User: What is the target, and where does the binder sit on it?

Reply: It is a SAF domain-containing protein from Micrococcales, possibly just one domain of that protein. The site combines hydrophobic side chains on strands with loops rich in charged residues.

User: Here is the target sequence: MHVGPTTSEAESQRLRRSLFVVKDVRAGEEITAENVRSIRPAGGLEPRYLDVVLGRTFAKDVERGTPLSWDLV

And here is the starting design, an 82-residue minibinder: QQQRRRLRELLKRLYEAYDKGDKKEAKEALKEFPEEPESTKDKRLERRALMLVNLFIDDAEDPEDKAEFEQMYERLKRLISQ

Backbone model:
Amino acid sequence: MHVGPTTSEAESQRLRRSLFVVKDVRAGEEITAENVRSIRPAGGLEPRYLDVVLGRTFAKDVERGTPLSWDLV
Amino acid sequence: QQQRRRLRELLKRLYEAYDKGDKKEAKEALKEFPEEPESTKDKRLERRALMLVNLFIDDAEDPEDKAEFEQMYERLKRLISQ
Repeated sequence: MHVGPTTSEAESQRLRRSLFVVKDVRAGEEITAENVRSIRPAGGLEPRYLDVVLGRTFAKDVERGTPLSWDLV
Repeated sequence: QQQRRRLRELLKRLYEAYDKGDKKEAKEALKEFPEEPESTKDKRLERRALMLVNLFIDDAEDPEDKAEFEQMYERLKRLISQ
């Protein structure tokens, strides 16, 4: 069974994924899987923090396309 | 810079296409993005454009669309440098 090329591609995608705000949101709005996604490229919080931030609220108004950072939570 | 302006225009078209669910428009915009010798030097703008193409990838239901957007992502990444 050969899995080498698929494994290499998955590792590349994982190294480049991070959390992004994907919809315009206002301060106080709940962080959900619909407004924050684990997606390429790098630049936001690591994907493992998605479960940490879900259910919290945004600290600021955030424009869609912004990488998620702790300052926004 | 000329490449930065073109990337801003691409981003606008991609946002509009995404809001409409218009994958054809998104693909057309990405195919039309010119090969320029200059980097944009605007990493915030570059990151947003790359992220938006990844929204099309993640949302694609058709494997052929997904593969096509993946190729477009890799091409765009090379053109705008990280």

How do they meet?

Reply: Mostly through binder helix 3, whose L50, M51 and L55 cover the target's F20, V22, I39 and P41. Salt bridges surround this patch, and binder helices 1 and 4 touch its edges. All structures and outcomes here are computed, not measured, with each swap's effect inferred from how a structure prediction model rates the interface.

User: The first trial is M51Y. What happens?

Reply: Predicted binding is greatly reduced. Binder M51, in helix 3, lies against the target's F20, V22 and I39, but with tyrosine the model cannot place the binder confidently. A rigid ring with a polar tip may fit poorly where flexible methionine sits.

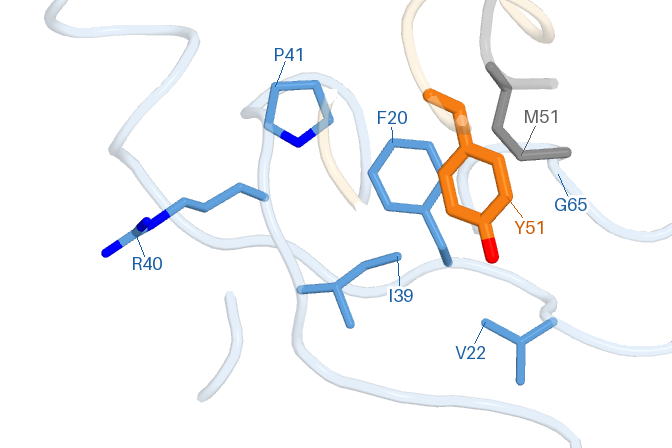
M51Y near target F20, V22, I39 and P41, with the old side chain gray, the new one orange and target residues blue. In every panel, a dashed line is a polar contact in that particular model; the text counts only contacts that most of the models share.

User: What about Y73F, in helix 4?

Reply: It is predicted to boost binding greatly. Tyrosine rests on target R40, while phenylalanine reaches target L15 too. Binder K77 also gains contact with L15 and a salt bridge to target E11, although binder R47 loses contacts with target A42 and G43. Removing the hydroxyl probably lets helix 4 settle against a hydrophobic surface. This design becomes the running best.

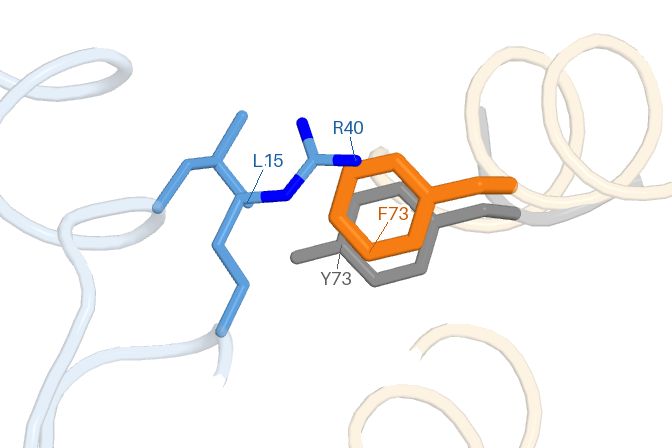
Y73F with target L15 and R40, the old binder superimposed on the new pose.

User: And A60V on top of that?

Reply: That is a predicted loss. Neither alanine nor valine at this binder loop position makes lasting contact with the target, so the contacts do not explain it.

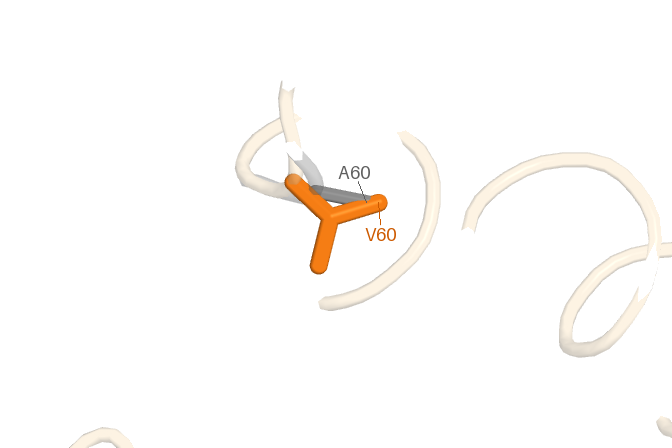
A60V, with no target residue near enough to draw.

User: How does S81W fare, near the binder's C-terminus?

Reply: It is expected to be a weaker binder. Serine only grazes target R14, whereas tryptophan lies against the target's R14, L15 and P41. However, binder I80 loses its backbone hydrogen bond to R14, binder R47 and R48 each lose a contact, and binder E74 approaches the like-charged target E11. The bulky ring may push its neighbors out of place.

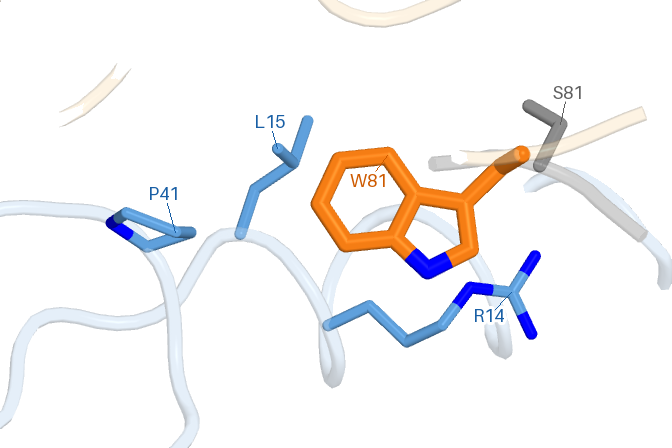
S81W beside target R14, L15 and P41.

User: What does D59G do?

Reply: It is predicted to diminish binding. Binder D59, in helix 3, forms a salt bridge with target R37, which glycine cannot replace. Binder I80 also comes away from target P41. The missing charge pair is the likeliest cause.

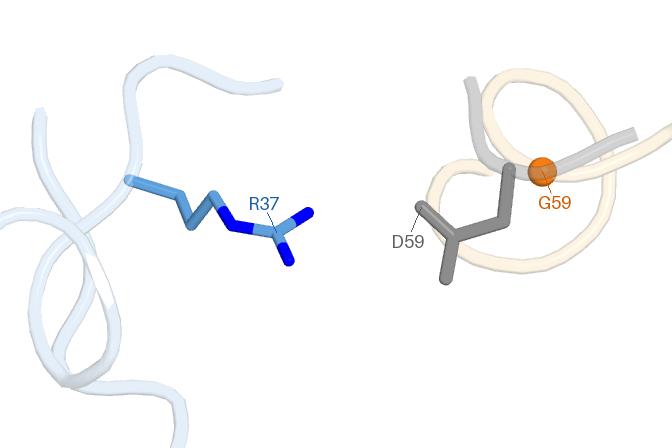
D59G next to target R37.

User: And D59Q, with a polar side chain there?

Reply: The predicted loss is large. Glutamine makes no lasting target contact, and two more links disappear: binder N54's hydrogen bond to target R40 and binder D58's salt bridge to target R17. Together, the two swaps suggest that R37 needs a negative partner.

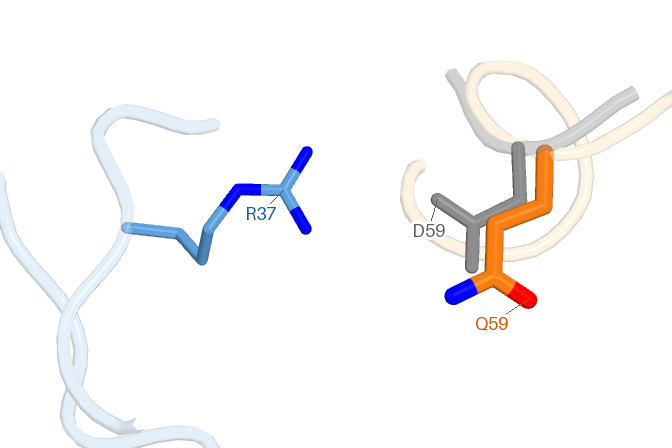
D59Q next to target R37.

User: What comes of N54W?

Reply: Predicted binding is sharply reduced. Binder N54, in helix 3, touches the target's I39 and R40 and hydrogen-bonds to R40. Tryptophan touches both but loses the bond, and binder I80 leaves target P41. The ring is probably too large for this spot.

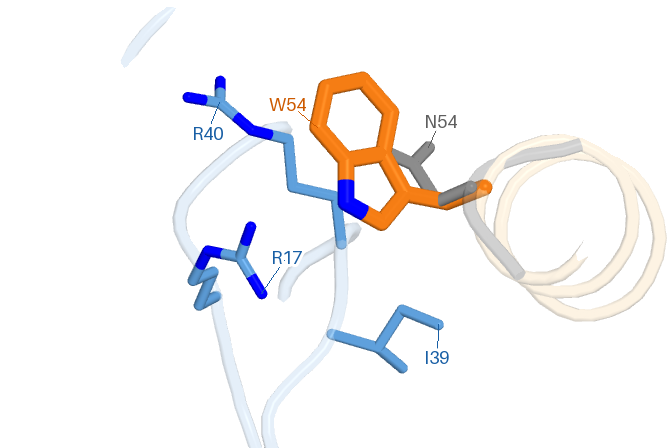
N54W among target R17, I39 and R40.

User: What about N54R together with I80V?

Reply: The pair is predicted to be very harmful, and no reliable pose emerges. Arginine would bring a positive charge beside target R40, while valine shortens binder I80, which rests on the target's R14 and P41 from helix 4. Either swap, or both, could be responsible.

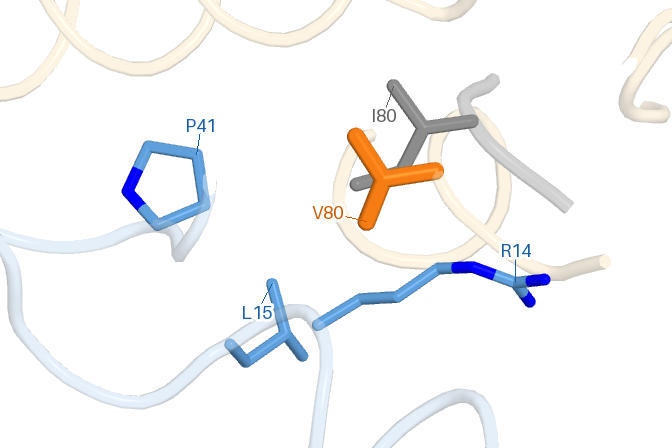
I80V with target R14, L15 and P41.

User: How does Y15W, in helix 1, turn out?

Reply: Predicted binding is improved. Tyrosine lies against target R64 and hydrogen-bonds to its backbone, and tryptophan keeps only the packing. Elsewhere, binder M51 reaches target G65, and binder R47 and S81 gain hydrogen bonds involving the backbone, with target A42 and R14 respectively. A broader ring may suit arginine's flat charged group and seat the binder better. The running best now carries Y73F and Y15W.

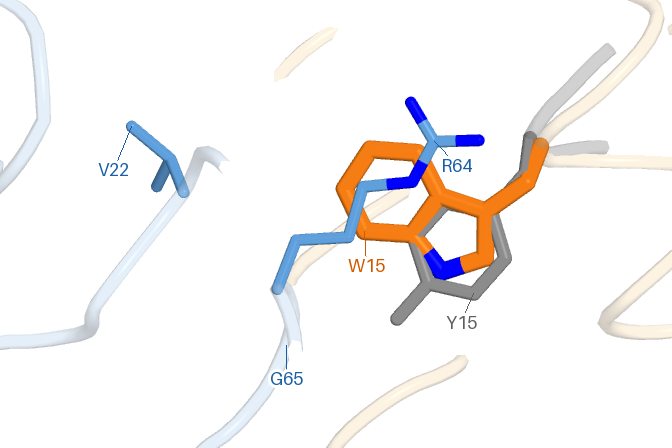
Y15W near target V22, R64 and G65.

User: And N54S?

Reply: Predicted binding is essentially unchanged. In the running best, binder N54 touches target I39, while serine touches target R40 instead. Binder R44 and E70 gain salt bridges to target E63 and R40, perhaps offsetting contacts lost by binder R47 and I80. A small polar residue seems to be tolerated, but the running best keeps asparagine.

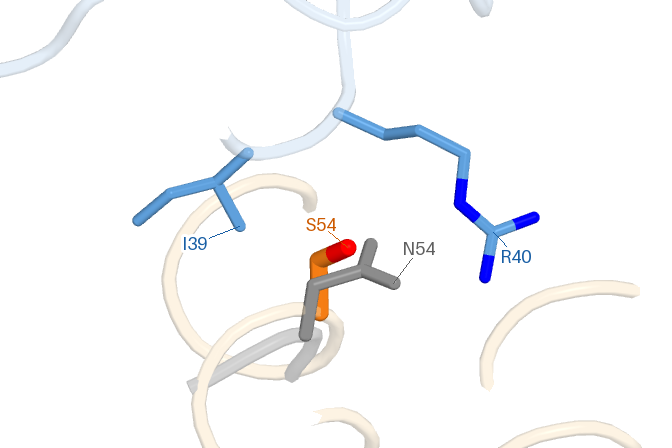
N54S beside target I39 and R40.

User: What happens with W15D and L55D together?

Reply: This is expected to be a much weaker binder, with no dependable placement on the target. Binder W15 had covered target R64, and binder L55, in helix 3, had covered the target's V22, R37 and I39. Aspartate offers little packing surface and is costly to bury beside hydrophobic residues, but the two swaps' effects cannot be separated.

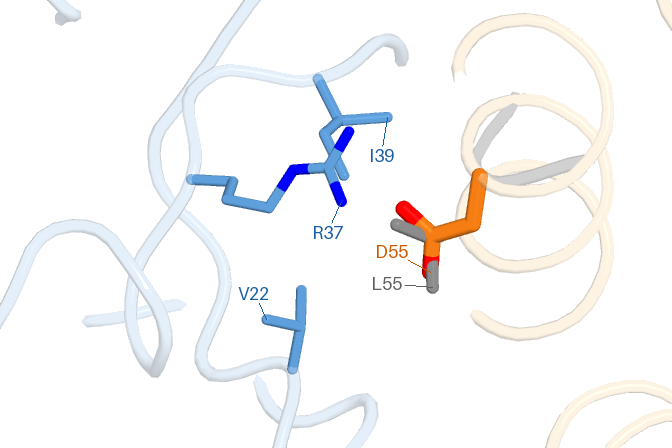
L55D with target V22, R37 and I39, the variant superimposed on the earlier design's pose.

User: What about F73I?

Reply: It is predicted to be harmful. Binder F73 leans on target R40, whereas isoleucine makes no lasting target contact. Binder R47 also loses contacts with target F20 and A42, and binder I80 with target R14. The shorter, branched side chain probably lacks the ring's reach.

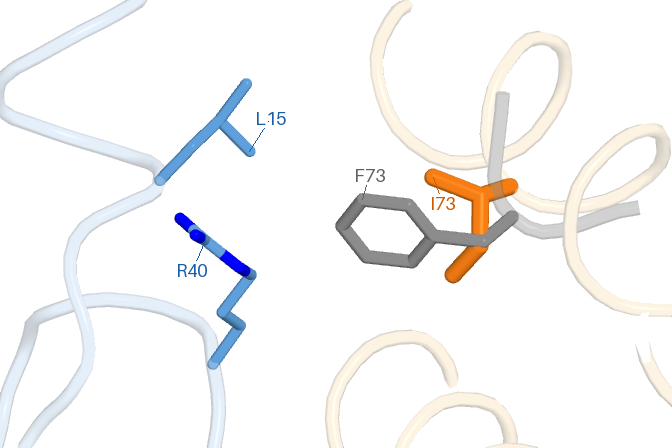
F73I near target L15 and R40.

User: And W15Q?

Reply: That is a large predicted loss. Glutamine still touches target R64, but binder R48 trades its hydrogen bonds to target G65 and T66 for one to the R64 backbone, and binder R47 loses its bond to target A42. New contacts from binder M51 and E70 do not compensate. An aromatic ring seems to hold this edge in a way glutamine cannot.

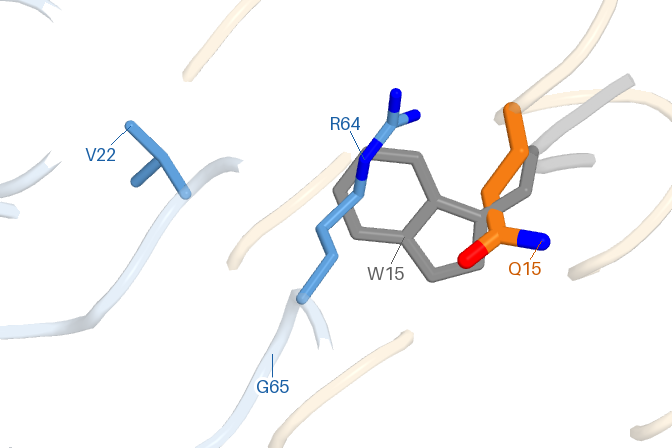
W15Q near target V22, R64 and G65.

User: How does F73L compare with the running best?

Reply: It is predicted to be harmless. Leucine gives up the ring's contact with target R40, and binder R47, R48 and N54 each lose a contact too. The contacts do not explain why it fares better than isoleucine. Phenylalanine stays in the running best.

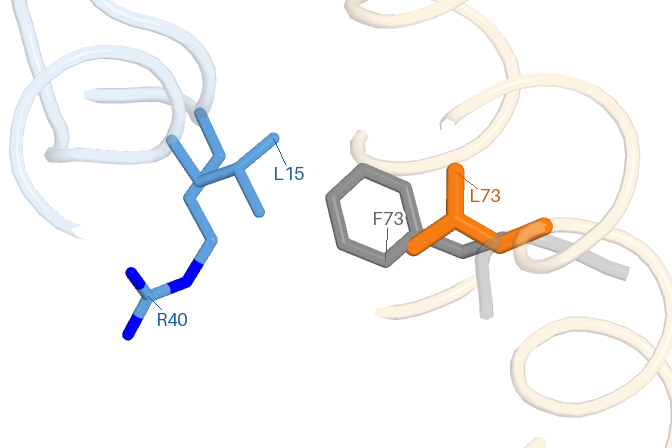
F73L near target L15 and R40.

User: What does R48K do, in helix 3?

Reply: Predicted binding stays about level. Lysine keeps arginine's salt bridge to target E63 and its packing against target G65, but drops the hydrogen bonds to target T66 and the G65 backbone. That suggests the charge matters more than those bonds. Arginine is retained.

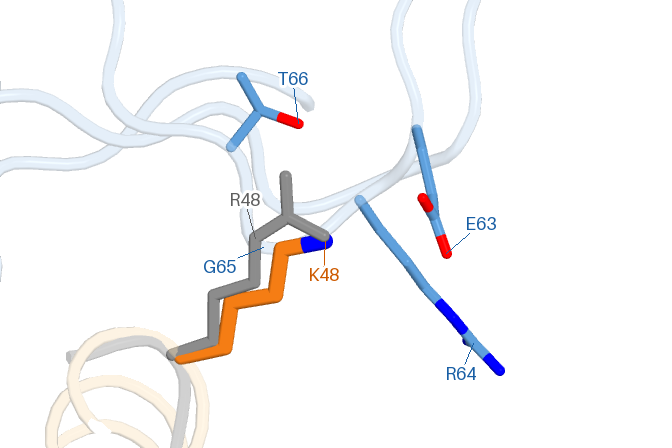
R48K with target E63, R64, G65 and T66.

User: And M51F?

Reply: The swap is predicted to diminish binding. Phenylalanine keeps methionine's contacts with the target's F20, I39 and G65, and adds V22. But binder L55 loses V22, binder N54 loses I39, and binder R48 loses its bond to G65. As with tyrosine, a ring here probably crowds the interface.

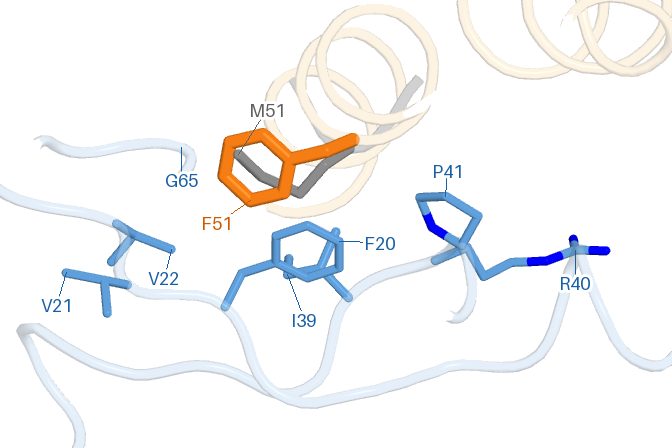
M51F among target F20, V22, I39 and G65.

User: What about S81F?

Reply: Predicted binding is reduced. Binder S81 has a backbone hydrogen bond to target R14, which phenylalanine exchanges for packing against the target's E11, R14 and L15. Despite a few new contacts elsewhere, binder I80 loses its hold on target R14 and P41. Like tryptophan, this ring seems to gain contacts at its neighbor's expense.

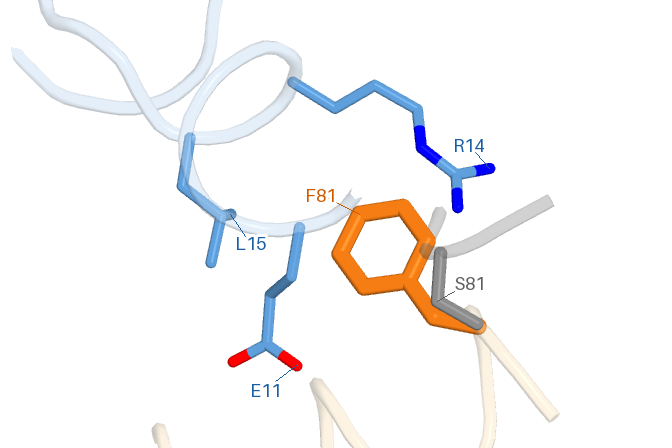
S81F beside target E11, R14 and L15.

User: How do M51A and Q82E fare together?

Reply: They give a predicted gain. Alanine still touches target F20 and I39, though not G65. At the binder's tip, Q82 only brushes target R14, and glutamate makes no lasting contact. Binder W15 now reaches target V22 and binder E70 pairs with target R40, while binder S81 loses its bond to R14. A smaller residue at 51 may let the surfaces close, or the added negative charge may suit this arginine-rich site, but neither swap is tested alone. Both join the running best.

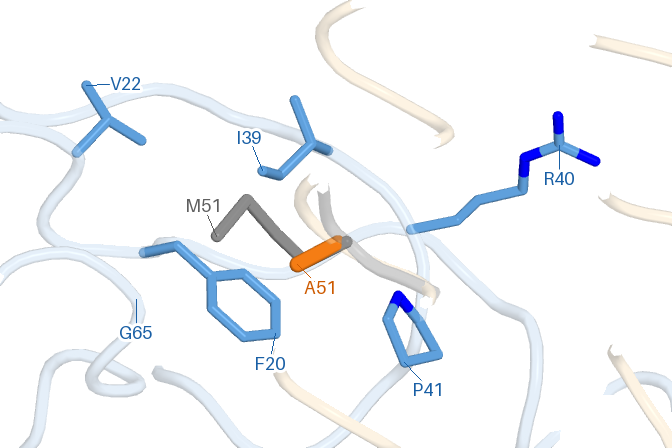
M51A among target F20, V22, I39 and P41.

User: What does F73L do in this background?

Reply: Here it is predicted to be very harmful. Binder F73 now rests on both L15 and R40 of the target, and leucine holds neither. The salt bridges from binder E70 to target R40 and from binder K77 to target E11 go too, as does binder N54's contact with target I39. Helix 4 seems to depend more on the ring now, so a swap tolerated in one design need not be tolerated in another.

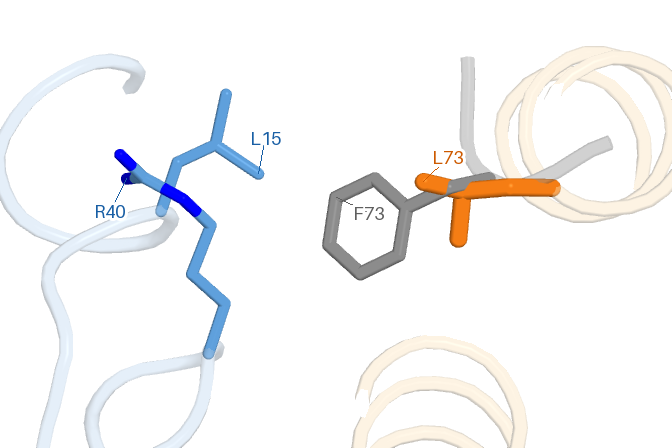
F73L with target L15 and R40.

User: Which design is best overall?

Reply: The one carrying Y15W, M51A, Y73F and Q82E. It is expected to be a much stronger binder than the starting design, and its interface is modelled with confidence.

Its sequence is: QQQRRRLRELLKRLWEAYDKGDKKEAKEALKEFPEEPESTKDKRLERRALALVNLFIDDAEDPEDKAEFEQMFERLKRLISE

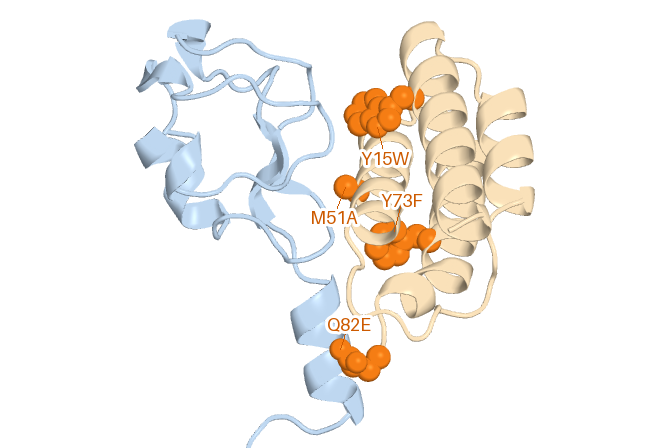
The final complex, with the target pale blue, the binder pale orange and side chains that differ from the start as orange spheres.

User: So what does this target want from a binder?

Reply: The predictions favor a close-fitting hydrophobic center on helix 3, with binder L50, A51 and L55 over the target's F20, V22, I39 and P41. Alanine or methionine fits at binder position 51, and asparagine or serine at 54.

On either side, they favor aromatic rings: binder W15 against target V22 and R64, and binder F73, without a hydroxyl, against target L15 and R40. Binder I80 adds packing on target R14 and P41.

Around the rim, they favor complementary charges. Binder D19, D58, D59 and E70 pair with target R64, R17, R37 and R40 respectively, although only D59 is tested by swapping. Arginine or lysine at binder position 48 meets target E63, and binder K77 meets target E11.

The predictions argue against rings at binder positions 51, 54 and 81, against losing the acid at 59 or the rings at 15 and 73, and against valine at 60. A bigger side chain that touches more of the target can still be a predicted loss when its neighbors lose their hold.